Editing a nanobody against a DUF6894 domain

A phenylalanine in an exposed loop is the most distinctive residue of this site. It sits beside a second phenylalanine and an isoleucine from a neighboring strand, and together they form a greasy patch. Next to the patch runs a helix carrying glutamate and aspartate, so a binder meets oil on one side and negative charge on the other. The target is a DUF6894 domain-containing protein from Mycoplana dimorpha, and the binder is a nanobody of 126 residues. Structures and outcomes alike are computed here; nothing has been measured.

Target sequence: MPQYYFAITDNEGSQSPDDAFDLSDDNAAIQQARKTLAEMAVDGLPKDAAHPLAVRVYGPDRDLIAELRLDYSSEIYWSRCKNPPRNPTPGRSR

Starting nanobody sequence: EVQLVESGGGLVQPGGSLRLSCAASGRTFSTYNLAWFRQAPGQEREFVAGISSNGEQPLYADSVRGRFTNSRDNSKNTLYLQMNSLRAEDTAVYYCAASTVRAIIRLVREKNYEYWGQGTLVTVSS

The predicted pose of the binder on its target:
Amino acid sequence: MPQYYFAITDNEGSQSPDDAFDLSDDNAAIQQARKTLAEMAVDGLPKDAAHPLAVRVYGPDRDLIAELRLDYSSEIYWSRCKNPPRNPTPGRSR
Amino acid sequence: EVQLVESGGGLVQPGGSLRLSCAASGRTFSTYNLAWFRQAPGQEREFVAGISSNGEQPLYADSVRGRFTNSRDNSKNTLYLQMNSLRAEDTAVYYCAASTVRAIIRLVREKNYEYWGQGTLVTVSS
């Protein structure tokens, strides 16, 4: 079976692709990466836009064959809330 | 919610074989992904072998691939590690671990394991 390698990026940082996984083909490897990314998102969304969740897939020759990313962003419109939180820092957009 | 007890460790000569067992008690054994980790003196605990709850592809560290075989018997709530062609570098305390994490890529990291046994010592020496 071909060997694949995976680099995971989560809220704690990036993990090296040191361990080999025996998978039938590139599609099987990408499906495992999708499952992994989805499970990580269930554990918790990225802290902010600078810290995306990602899984990078390396083939048997250690070439990068795919990168799966989950980016999170939000915008909060405090003006629609009758009791908005106090503004914690000068210059923050409301 | 699961208790794990390892057994089968001992003293063995290089080139020899041992079979480790991990008996599980508590809630449904078949729902956990299971693994063996080992820790040599002065070293960090390292992944040895893993097996998913549904018996999908077994996982092995490169240092043990071809020499160790991981298997599970859900009817006996037991995980096994057959260790062949043992070397001095295999000397360690071996731990059984269980996780509800489903993605197999995550099963090689000890941080993803919720339940641990107390360990069984394997010594490989002439």
């Amino acid at each position: 079976m071909p060997q694949y390698y995976f680099a995971i990026t989560d809220n704690e940082g990036s993990q090296s692709p040191d361990d080999a996984f025996d998978l039938s083909d590139d599609n099987a490897a990408i499906q495992q990466a999708r499952k992994t990314l989805a499970e990580m998102a269930v554990d918790g969304l990225p802290k902010d836009a600078a810290h995306p969740l990602a899984v990078r897939v390396y083939g048997p020759d250690r070439d990068l064959i795919a990168e799966l990313r989950l980016d999170y962003s939000s915008e909060i419109y405090w003006s629609r809330c009758k009791n908005p939180p106090r503004n914690p820092t000068p210059g923050r957009s409301r | 919610e699961v208790q794990l007890v390892e057994s089968g460790g001992g003293l063995v000569q290089p080139g020899g074989s041992l079979r480790l067992s991990c008996a599980a008690s508590g809630r449904t054994f078949s729902t956990y992904n299971l693994a063996w980790f080992r820790q040599a003196p002065g070293q960090e605990r390292e992944f040895v072998a893993g097996i998913s709850s549904n018996g999908e592809q077994p996982l092995y560290a490169d240092s043990v691939r071809g020499r160790f075989t991981n298997s599970r018997d859900n009817s006996k709530n037991t995980l096994y590690l057959q260790m062949n062609s043992l070397r001095a570098e295999d000397t360690a305390v071996y731990y059984c671990a269980a996780s509800t994490v489903r993605a197999i890529i995550r099963l090689v990291r000890e941080k993803n394991y919720e339940y641990w046994g107390q360990g069984t010592l394997v010594t490989v020496s002439s």

Residues are numbered sequentially along each chain. The loop phenylalanine is the target's Phe21, its strand neighbors are Phe6 and Ile8, and the helix acids are Glu39 and Asp43. In the starting model, the binder's Ile105, in CDR3, packs against Phe6, Ile8, Phe21 and Gln32. Its neighbor Arg106 forms salt bridges with Glu39 and Asp43, while Ala103 rests on Lys35 and Thr36. From CDR2, Leu59 touches Phe21. Each trial edits the best design so far, called the parent; the starting nanobody is the first.

In trial 1, with the parent as the baseline, Pro58Thr/Ile105Tyr is predicted to lower affinity for the target by a wide margin. Pro58, in CDR2, has no lasting contact with the target, whereas Ile105 fills the greasy patch. The model cannot place either new side chain reliably, so the contacts do not explain the drop or divide it between the edits. The parent stays.

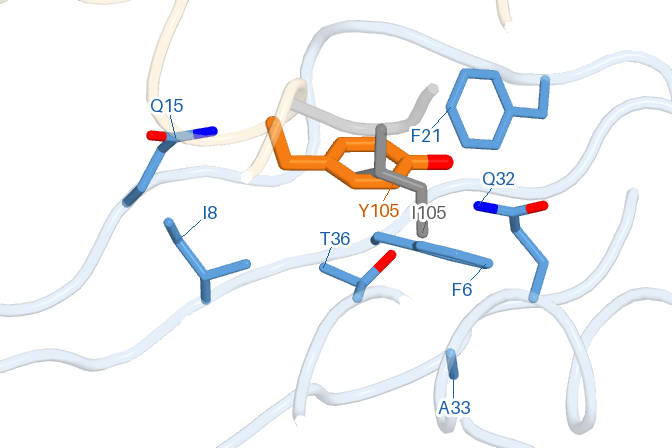
Close-up of Ile105Tyr, with the old side chain in gray, the new one in orange and target residues including Phe6, Ile8, Phe21 and Gln32 in blue. In every panel, a dashed line is a polar contact in that particular model; a bond that most other predictions lack is treated as absent in the text.

Once Ala103Thr/Ile105Leu/Arg106Tyr is made in trial 2, the binder is predicted to grip the target more loosely than the parent does. All three residues are in CDR3. Thr103 gains hydrogen bonds to Asp43 and to the backbone of Glu39 and Met40. Leu105 keeps Phe6, Ile8 and Phe21 but leaves Gln32. Tyr106 gives up both salt bridges and instead hydrogen-bonds to the target's Asp10. The whole pose shifts, and with contacts both won and lost, they do not settle the cause. The parent stays.

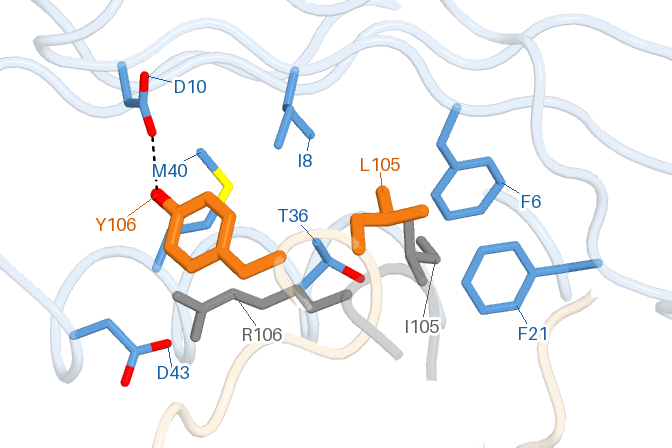
Close-up of Ile105Leu and Arg106Tyr, with target residues including Phe6, Phe21, Met40 and Asp43.

When Gln57Gly/Leu59Ile is introduced into the parent in trial 3, binding to the target is predicted to be improved. Both residues are in CDR2. Neither Gln57 nor Gly57 holds a steady contact, and Ile59 packs on Phe21 just as Leu59 did. The visible change is next door, where the binder's unedited Glu56 gains a hydrogen bond to Gln32 and a salt bridge with Lys35. That pairing of opposite charges may help, though the two edits cannot be credited separately. Both are carried forward in the new parent.

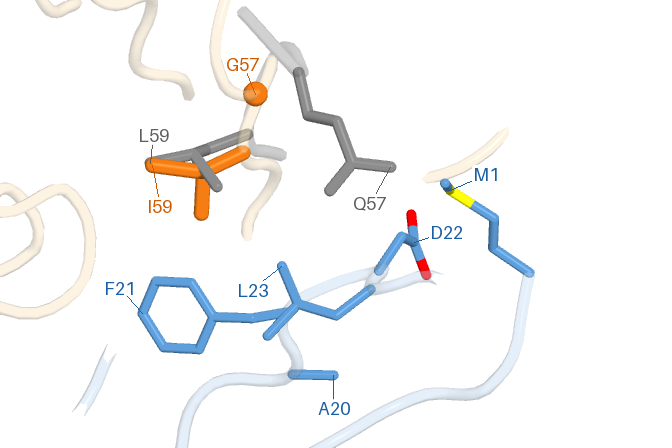
Close-up of Leu59Ile and Gln57Gly, with target residues including Ala20, Phe21, Asp22 and Leu23.

In trial 4, the variant Pro58Thr is annotated as affinity-lowering, again a prediction. This edit stands alone, so the loss belongs to it in this parent. Yet neither the old proline nor the new threonine makes a steady contact with the target, and the contacts offer no explanation. The parent keeps Pro58.

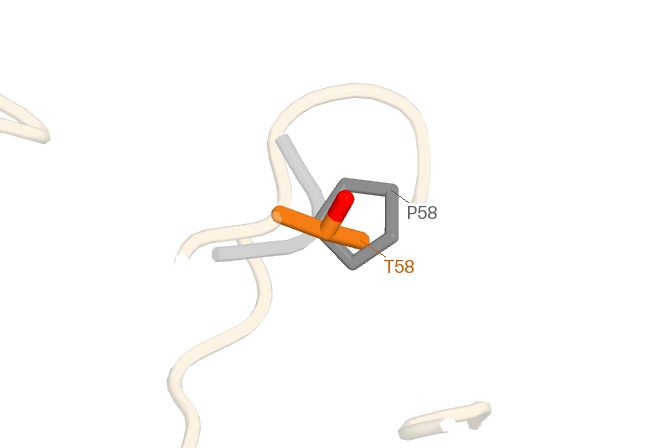
Close-up of Pro58Thr, where no target residue is close enough to be drawn.

Predicted affinity after Val101Arg/Ile105Tyr, in trial 5, stands far below that of the parent. Val101, at the start of CDR3, only grazes Glu39, while Ile105 packs on the greasy patch and on Thr36. With both edits in place the model finds no dependable position for either side chain. The contacts therefore cannot show which edit does the harm, and the parent stays.

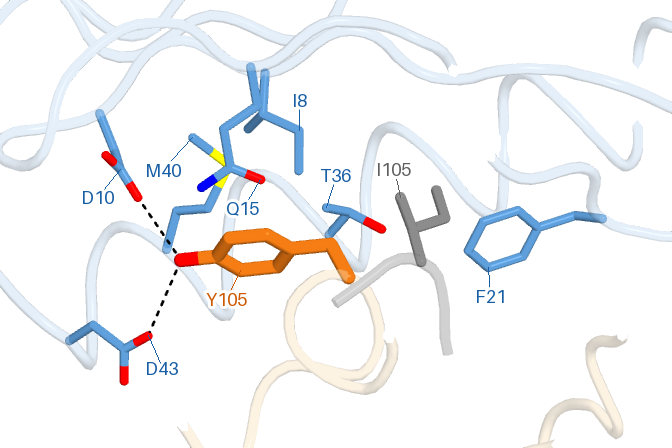
Close-up of Ile105Tyr, with target residues including Ile8, Phe21, Thr36 and Met40.

According to the prediction, Pro58Thr/Ile105Tyr/Arg106Trp, in trial 6, makes the binder better at holding the target. Thr58 now hydrogen-bonds to Asp22 through both its backbone and its side chain. Tyr105 lies on Phe6, Ile8, Phe21 and Thr36. Trp106 loses the arginine's salt bridges but packs on Ile8, Thr36, Glu39 and Met40 and hydrogen-bonds to Glu39. The pose shifts, and the Glu56 contacts disappear. Tryptophan's broad aromatic surface may repay the lost charge, but the gain belongs to the three edits together. All three are carried forward.

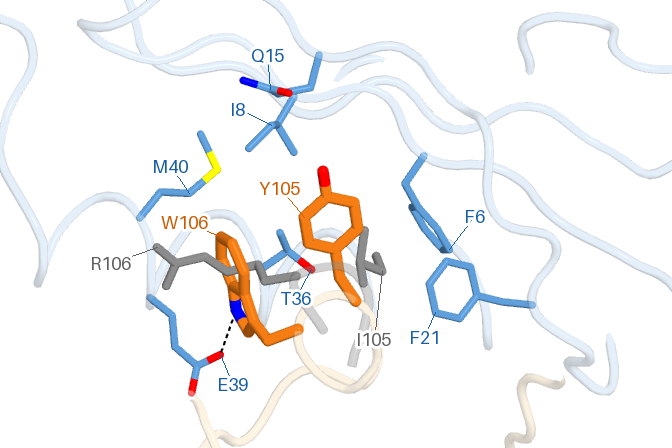
Close-up of Ile105Tyr and Arg106Trp, with target residues including Phe6, Phe21, Glu39 and Met40.

In trial 7, with the parent as the baseline, Arg102Tyr/Ile104Tyr/Tyr105Phe is predicted to lower affinity for the target severely. In the parent, Arg102 hydrogen-bonds to Glu39 through its backbone, and Ile104 packs on Phe21 and Gln32 while its backbone bonds to Gln32. None of the three replacements is placed with confidence. One possible reason is that tyrosine is too bulky for the space Ile104 fills, but the edits are not separated. The parent stays.

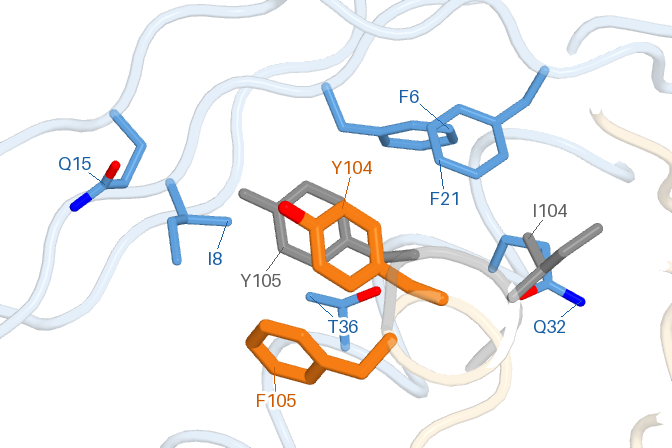
Close-up of Tyr105Phe and Ile104Tyr, laid onto the earlier design's pose, with target residues including Phe6, Phe21, Gln32 and Thr36.

Once Arg102His/Ala103Leu/Ile104Val is made in trial 8, the binder is predicted to grip the target far more loosely than the parent does. Ala103 is a small residue lying on Lys35 and Thr36, with a backbone hydrogen bond to Glu39. The model loses its confident placement of all three positions. Leucine's extra bulk at 103 may crowd the helix, though histidine or valine could equally be at fault. The parent stays.

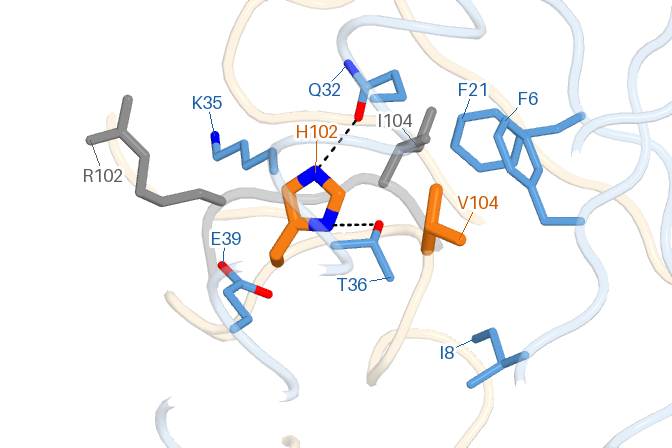
Close-up of Ile104Val and Arg102His, with target residues including Phe21, Gln32, Lys35 and Glu39.

When Thr58Arg/Tyr105Val/Trp106Leu is introduced into the parent in trial 9, binding to the target is predicted to be greatly weakened. Arg58 keeps the backbone hydrogen bond to Asp22 but not the side-chain one. Val105 no longer reaches Ile8. Leu106 loses Met40 and the hydrogen bond to Glu39, and Ala103 loses its backbone bond to the same glutamate. The smaller, non-aromatic side chains at 105 and 106 probably cover the site less well, but the share of each edit is unknown. The parent stays.

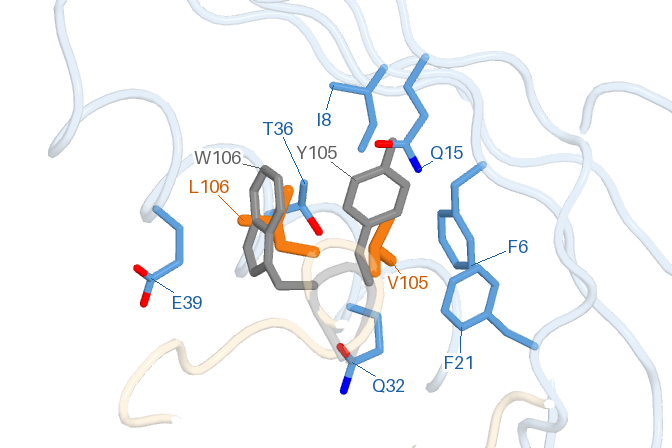
Close-up of Tyr105Val and Trp106Leu, with target residues including Phe6, Ile8, Thr36 and Glu39.

In trial 10, the variant Gly57Met/Ile104Tyr is annotated as strongly affinity-lowering, by prediction. Gly57 merely skims Asp22 and Leu23, while Ile104 is well seated on Phe21 and Gln32. Neither new side chain can be positioned reliably. Both are larger than what they replace, so crowding is a plausible cause, without showing which one matters more. The parent stays.

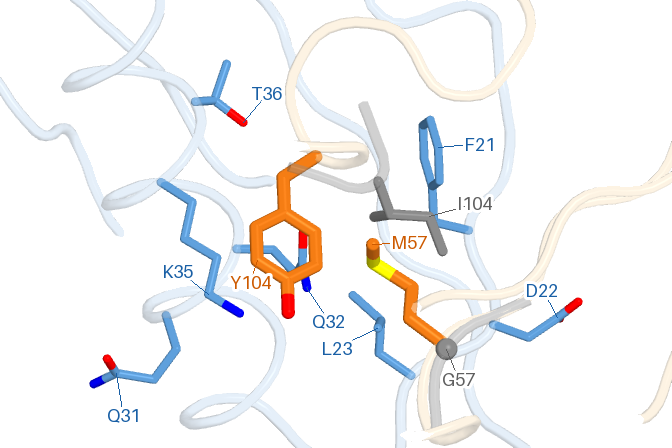
Close-up of Ile104Tyr and Gly57Met, laid onto the earlier design's pose, with target residues including Phe21, Asp22, Leu23 and Gln32.

Predicted affinity after Val101Arg, in trial 11, stands above that of the parent. Where Val101 only brushed Glu39, Arg101 packs on it and forms a salt bridge with Asp43. Trp106 gives up its contact with Ile8 in exchange. As the only edit, Arg101 earns the credit, and the likely reason is simple: a positive side chain suits an acidic stretch of helix. It is carried forward.

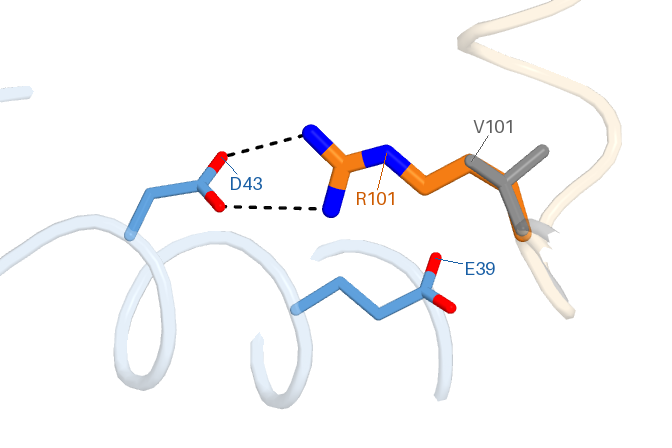
Close-up of Val101Arg, with the target's Glu39 and Asp43.

According to the prediction, Arg101Thr/Tyr105Ile, in trial 12, makes the binder much worse at holding the target. Thr101 hardly meets Glu39 and has no charge to pair with Asp43, which probably costs binding. Ile105 keeps Phe6, Phe21 and Thr36 but loses Ile8. Trp106 regains Ile8 while leaving Glu39, and the binder's Arg109 picks up a hydrogen bond to Gln15. These gains do not rescue the pair, and the parent stays.

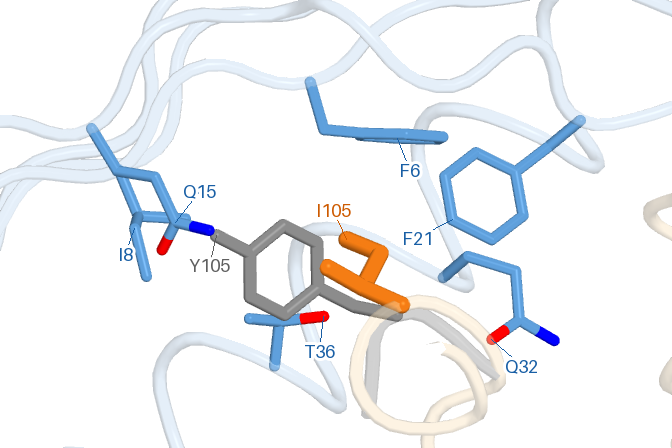
Close-up of Tyr105Ile, with target residues including Phe6, Ile8, Phe21 and Thr36.

In trial 13, with the parent as the baseline, Gly57Thr/Ile59Val/Trp106Gln is predicted to lower affinity for the target by a large amount. Ile59 packs on Asp19, Ala20 and Phe21, and Trp106 on Thr36, Glu39 and Met40. The model gives no trustworthy position for any of the replacements. Glutamine is polar but lacks tryptophan's aromatic surface, a possible reason that the other two edits leave unproven. The parent stays.

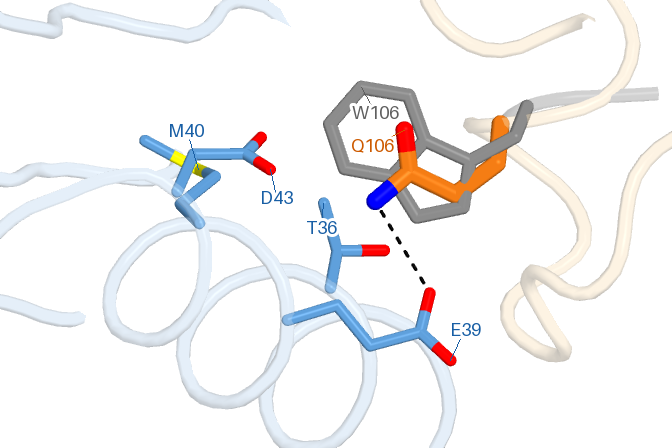
Close-up of Trp106Gln, with the target's Thr36, Glu39, Met40 and Asp43.

Once Gly57Glu/Ile59Leu/Tyr105Leu is made in trial 14, the binder is predicted to grip the target far more loosely than the parent does. Leu59 keeps Phe21 but loses Asp19 and Ala20, and Leu105 loses Ile8. The damage spreads to unedited residues: Thr58 loses both hydrogen bonds to Asp22, and Arg65 loses its bond to the backbone of Ala20. This loss of polar contacts around CDR2 may account for much of the drop, whichever edit sets it off. The parent stays.

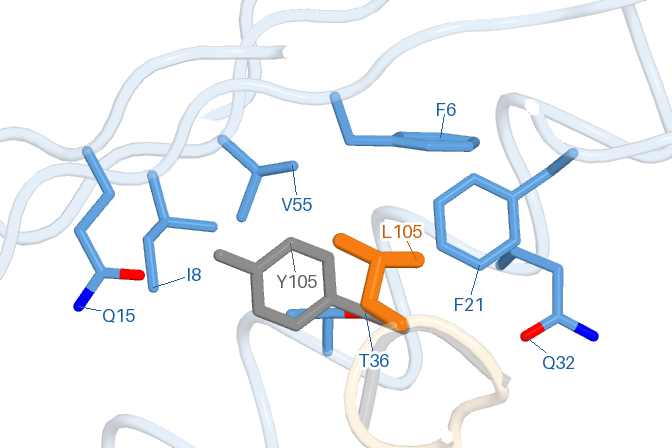
Close-up of Tyr105Leu, with target residues including Phe6, Ile8, Phe21 and Thr36.

When Ala103Val/Tyr105Ile is introduced into the parent in trial 15, binding to the target is predicted to be greatly weakened. Ala103 lies against Lys35 and Thr36, and Tyr105 covers the greasy patch. Neither substitute settles into a confident position. Valine is bulkier than alanine and may not fit against the helix, but the loss of the tyrosine ring could matter as much. The parent stays.

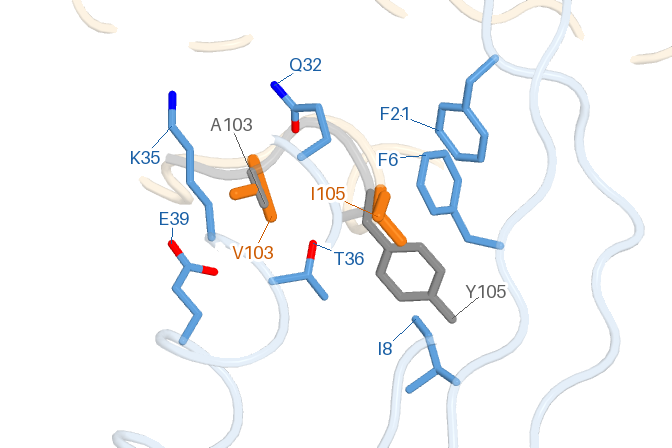
Close-up of Tyr105Ile and Ala103Val, with target residues including Phe6, Phe21, Lys35 and Thr36.

In trial 16, the variant Arg101Thr/Ala103Leu/Ile104Val is annotated as strongly affinity-lowering, once more a prediction. The parent's Arg101 pairs with Asp43, Ala103 packs on Lys35 and Thr36, and Ile104 touches Phe21, Leu23 and Gln32. All three replacements lack a confident placement. Removing the positive charge at 101 is one likely cost, but the trial cannot isolate it. The parent stays.

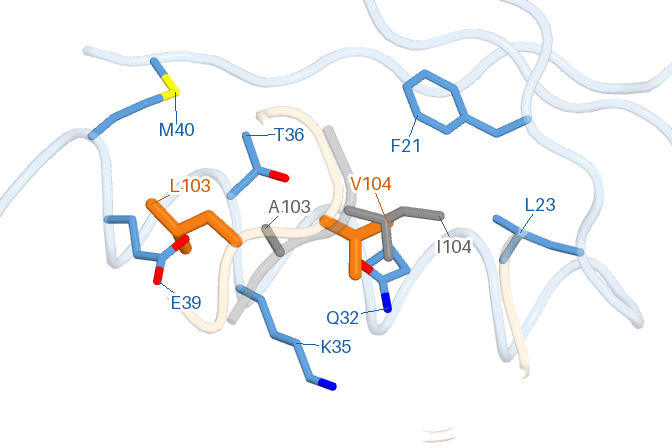
Close-up of Ala103Leu and Ile104Val, laid onto the earlier design's pose, with target residues including Phe21, Gln32, Lys35 and Thr36.

Predicted affinity after Arg101Gln/Tyr105Phe, in trial 17, stands far below that of the parent. Gln101 still packs on Glu39, but being uncharged it forms no salt bridge with Asp43, the probable main loss. Phe105 keeps Phe6, Ile8 and Thr36 yet drops Phe21. Arg109 gains a hydrogen bond to Gln15, which does not make up the difference. The parent stays.

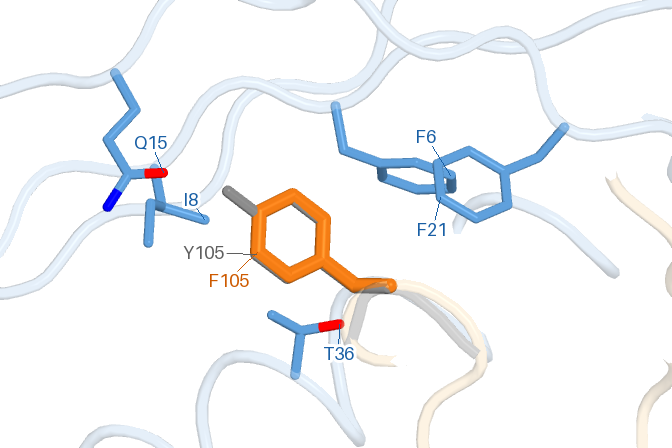
Close-up of Tyr105Phe, with the target's Phe6, Ile8, Gln15, Phe21 and Thr36.

According to the prediction, Arg101Gly/Trp106Tyr, in trial 18, makes the binder much worse at holding the target. Gly101 has no side chain with which to reach Asp43. Tyr106 stays on Thr36 and Glu39 but loses Met40 and the hydrogen bond to Glu39. Arg102 now packs on Glu39, a small return. Lost charge at 101 and lost size at 106 both plausibly contribute. The parent stays.

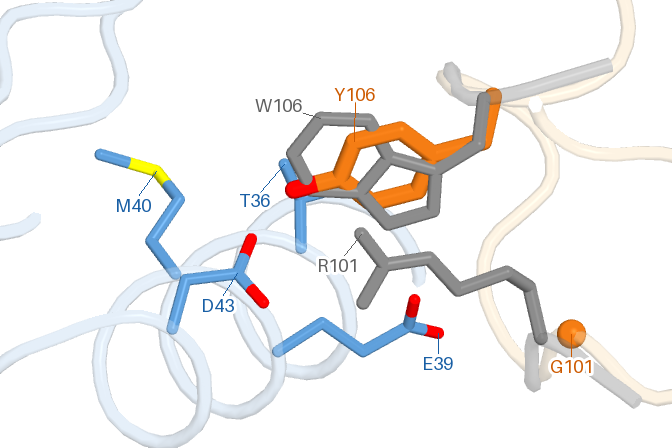
Close-up of Trp106Tyr and Arg101Gly, with the target's Thr36, Glu39, Met40 and Asp43.

The best design overall is therefore the parent that took on Val101Arg. It differs from the starting nanobody by Gln57Gly, Pro58Thr, Leu59Ile, Val101Arg, Ile105Tyr and Arg106Trp, and is predicted to bind far better than it.

Final nanobody sequence: EVQLVESGGGLVQPGGSLRLSCAASGRTFSTYNLAWFRQAPGQEREFVAGISSNGEGTIYADSVRGRFTNSRDNSKNTLYLQMNSLRAEDTAVYYCAASTRRAIYWLVREKNYEYWGQGTLVTVSS

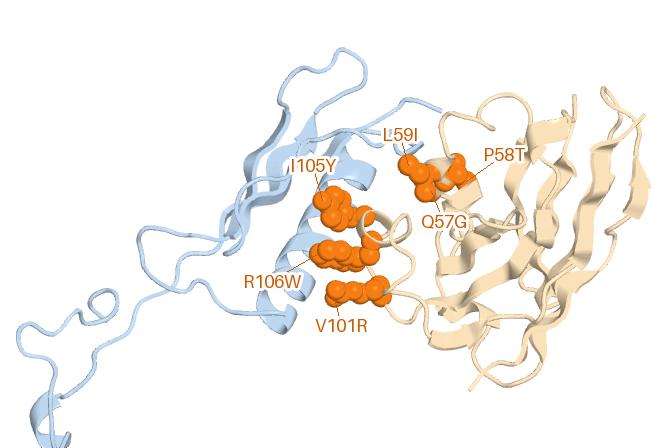
The whole final complex, with the target in pale blue, the binder in pale orange and the side chains that differ from the start as orange spheres.

What this target wants from a binder, as far as the predictions go, is a CDR3 that covers the greasy patch and answers the acidic helix. At 101 they favor arginine, which pairs with Asp43. This is the best-supported lesson, since the edit succeeds alone, though it failed beside Ile105Tyr in an earlier parent. Threonine, glutamine and glycine there all accompany large losses, always with other edits.

At 106 the predictions favor tryptophan, large, aromatic and able to hydrogen-bond to Glu39; leucine, glutamine and tyrosine do worse in combination. At 105 they favor tyrosine over Phe6, Ile8 and Phe21, but only in company: it fails twice beside Arg106 and succeeds once Trp106 arrives with it. After that, phenylalanine, valine, isoleucine and leucine all appear in losing sets.

Between these positions, the predictions favor keeping alanine at 103, where every larger residue tried belongs to a losing set, and isoleucine at 104, where neither tyrosine nor valine succeeds. Arginine at 102 is also best left alone, on thinner evidence.

In CDR2, they favor a small glycine at 57 and isoleucine at 59 against Phe21, both judged only in combination. Threonine at 58 depends on its surroundings: it hurts alone in one parent, yet bonds to Asp22 in the best design. The things to avoid are extra bulk at 103, loss of positive charge at 101 and loss of aromatic surface at 106. The broader caution is that an edit's predicted value can change with its neighbors, so one that fails in one parent may merit another trial in a later one.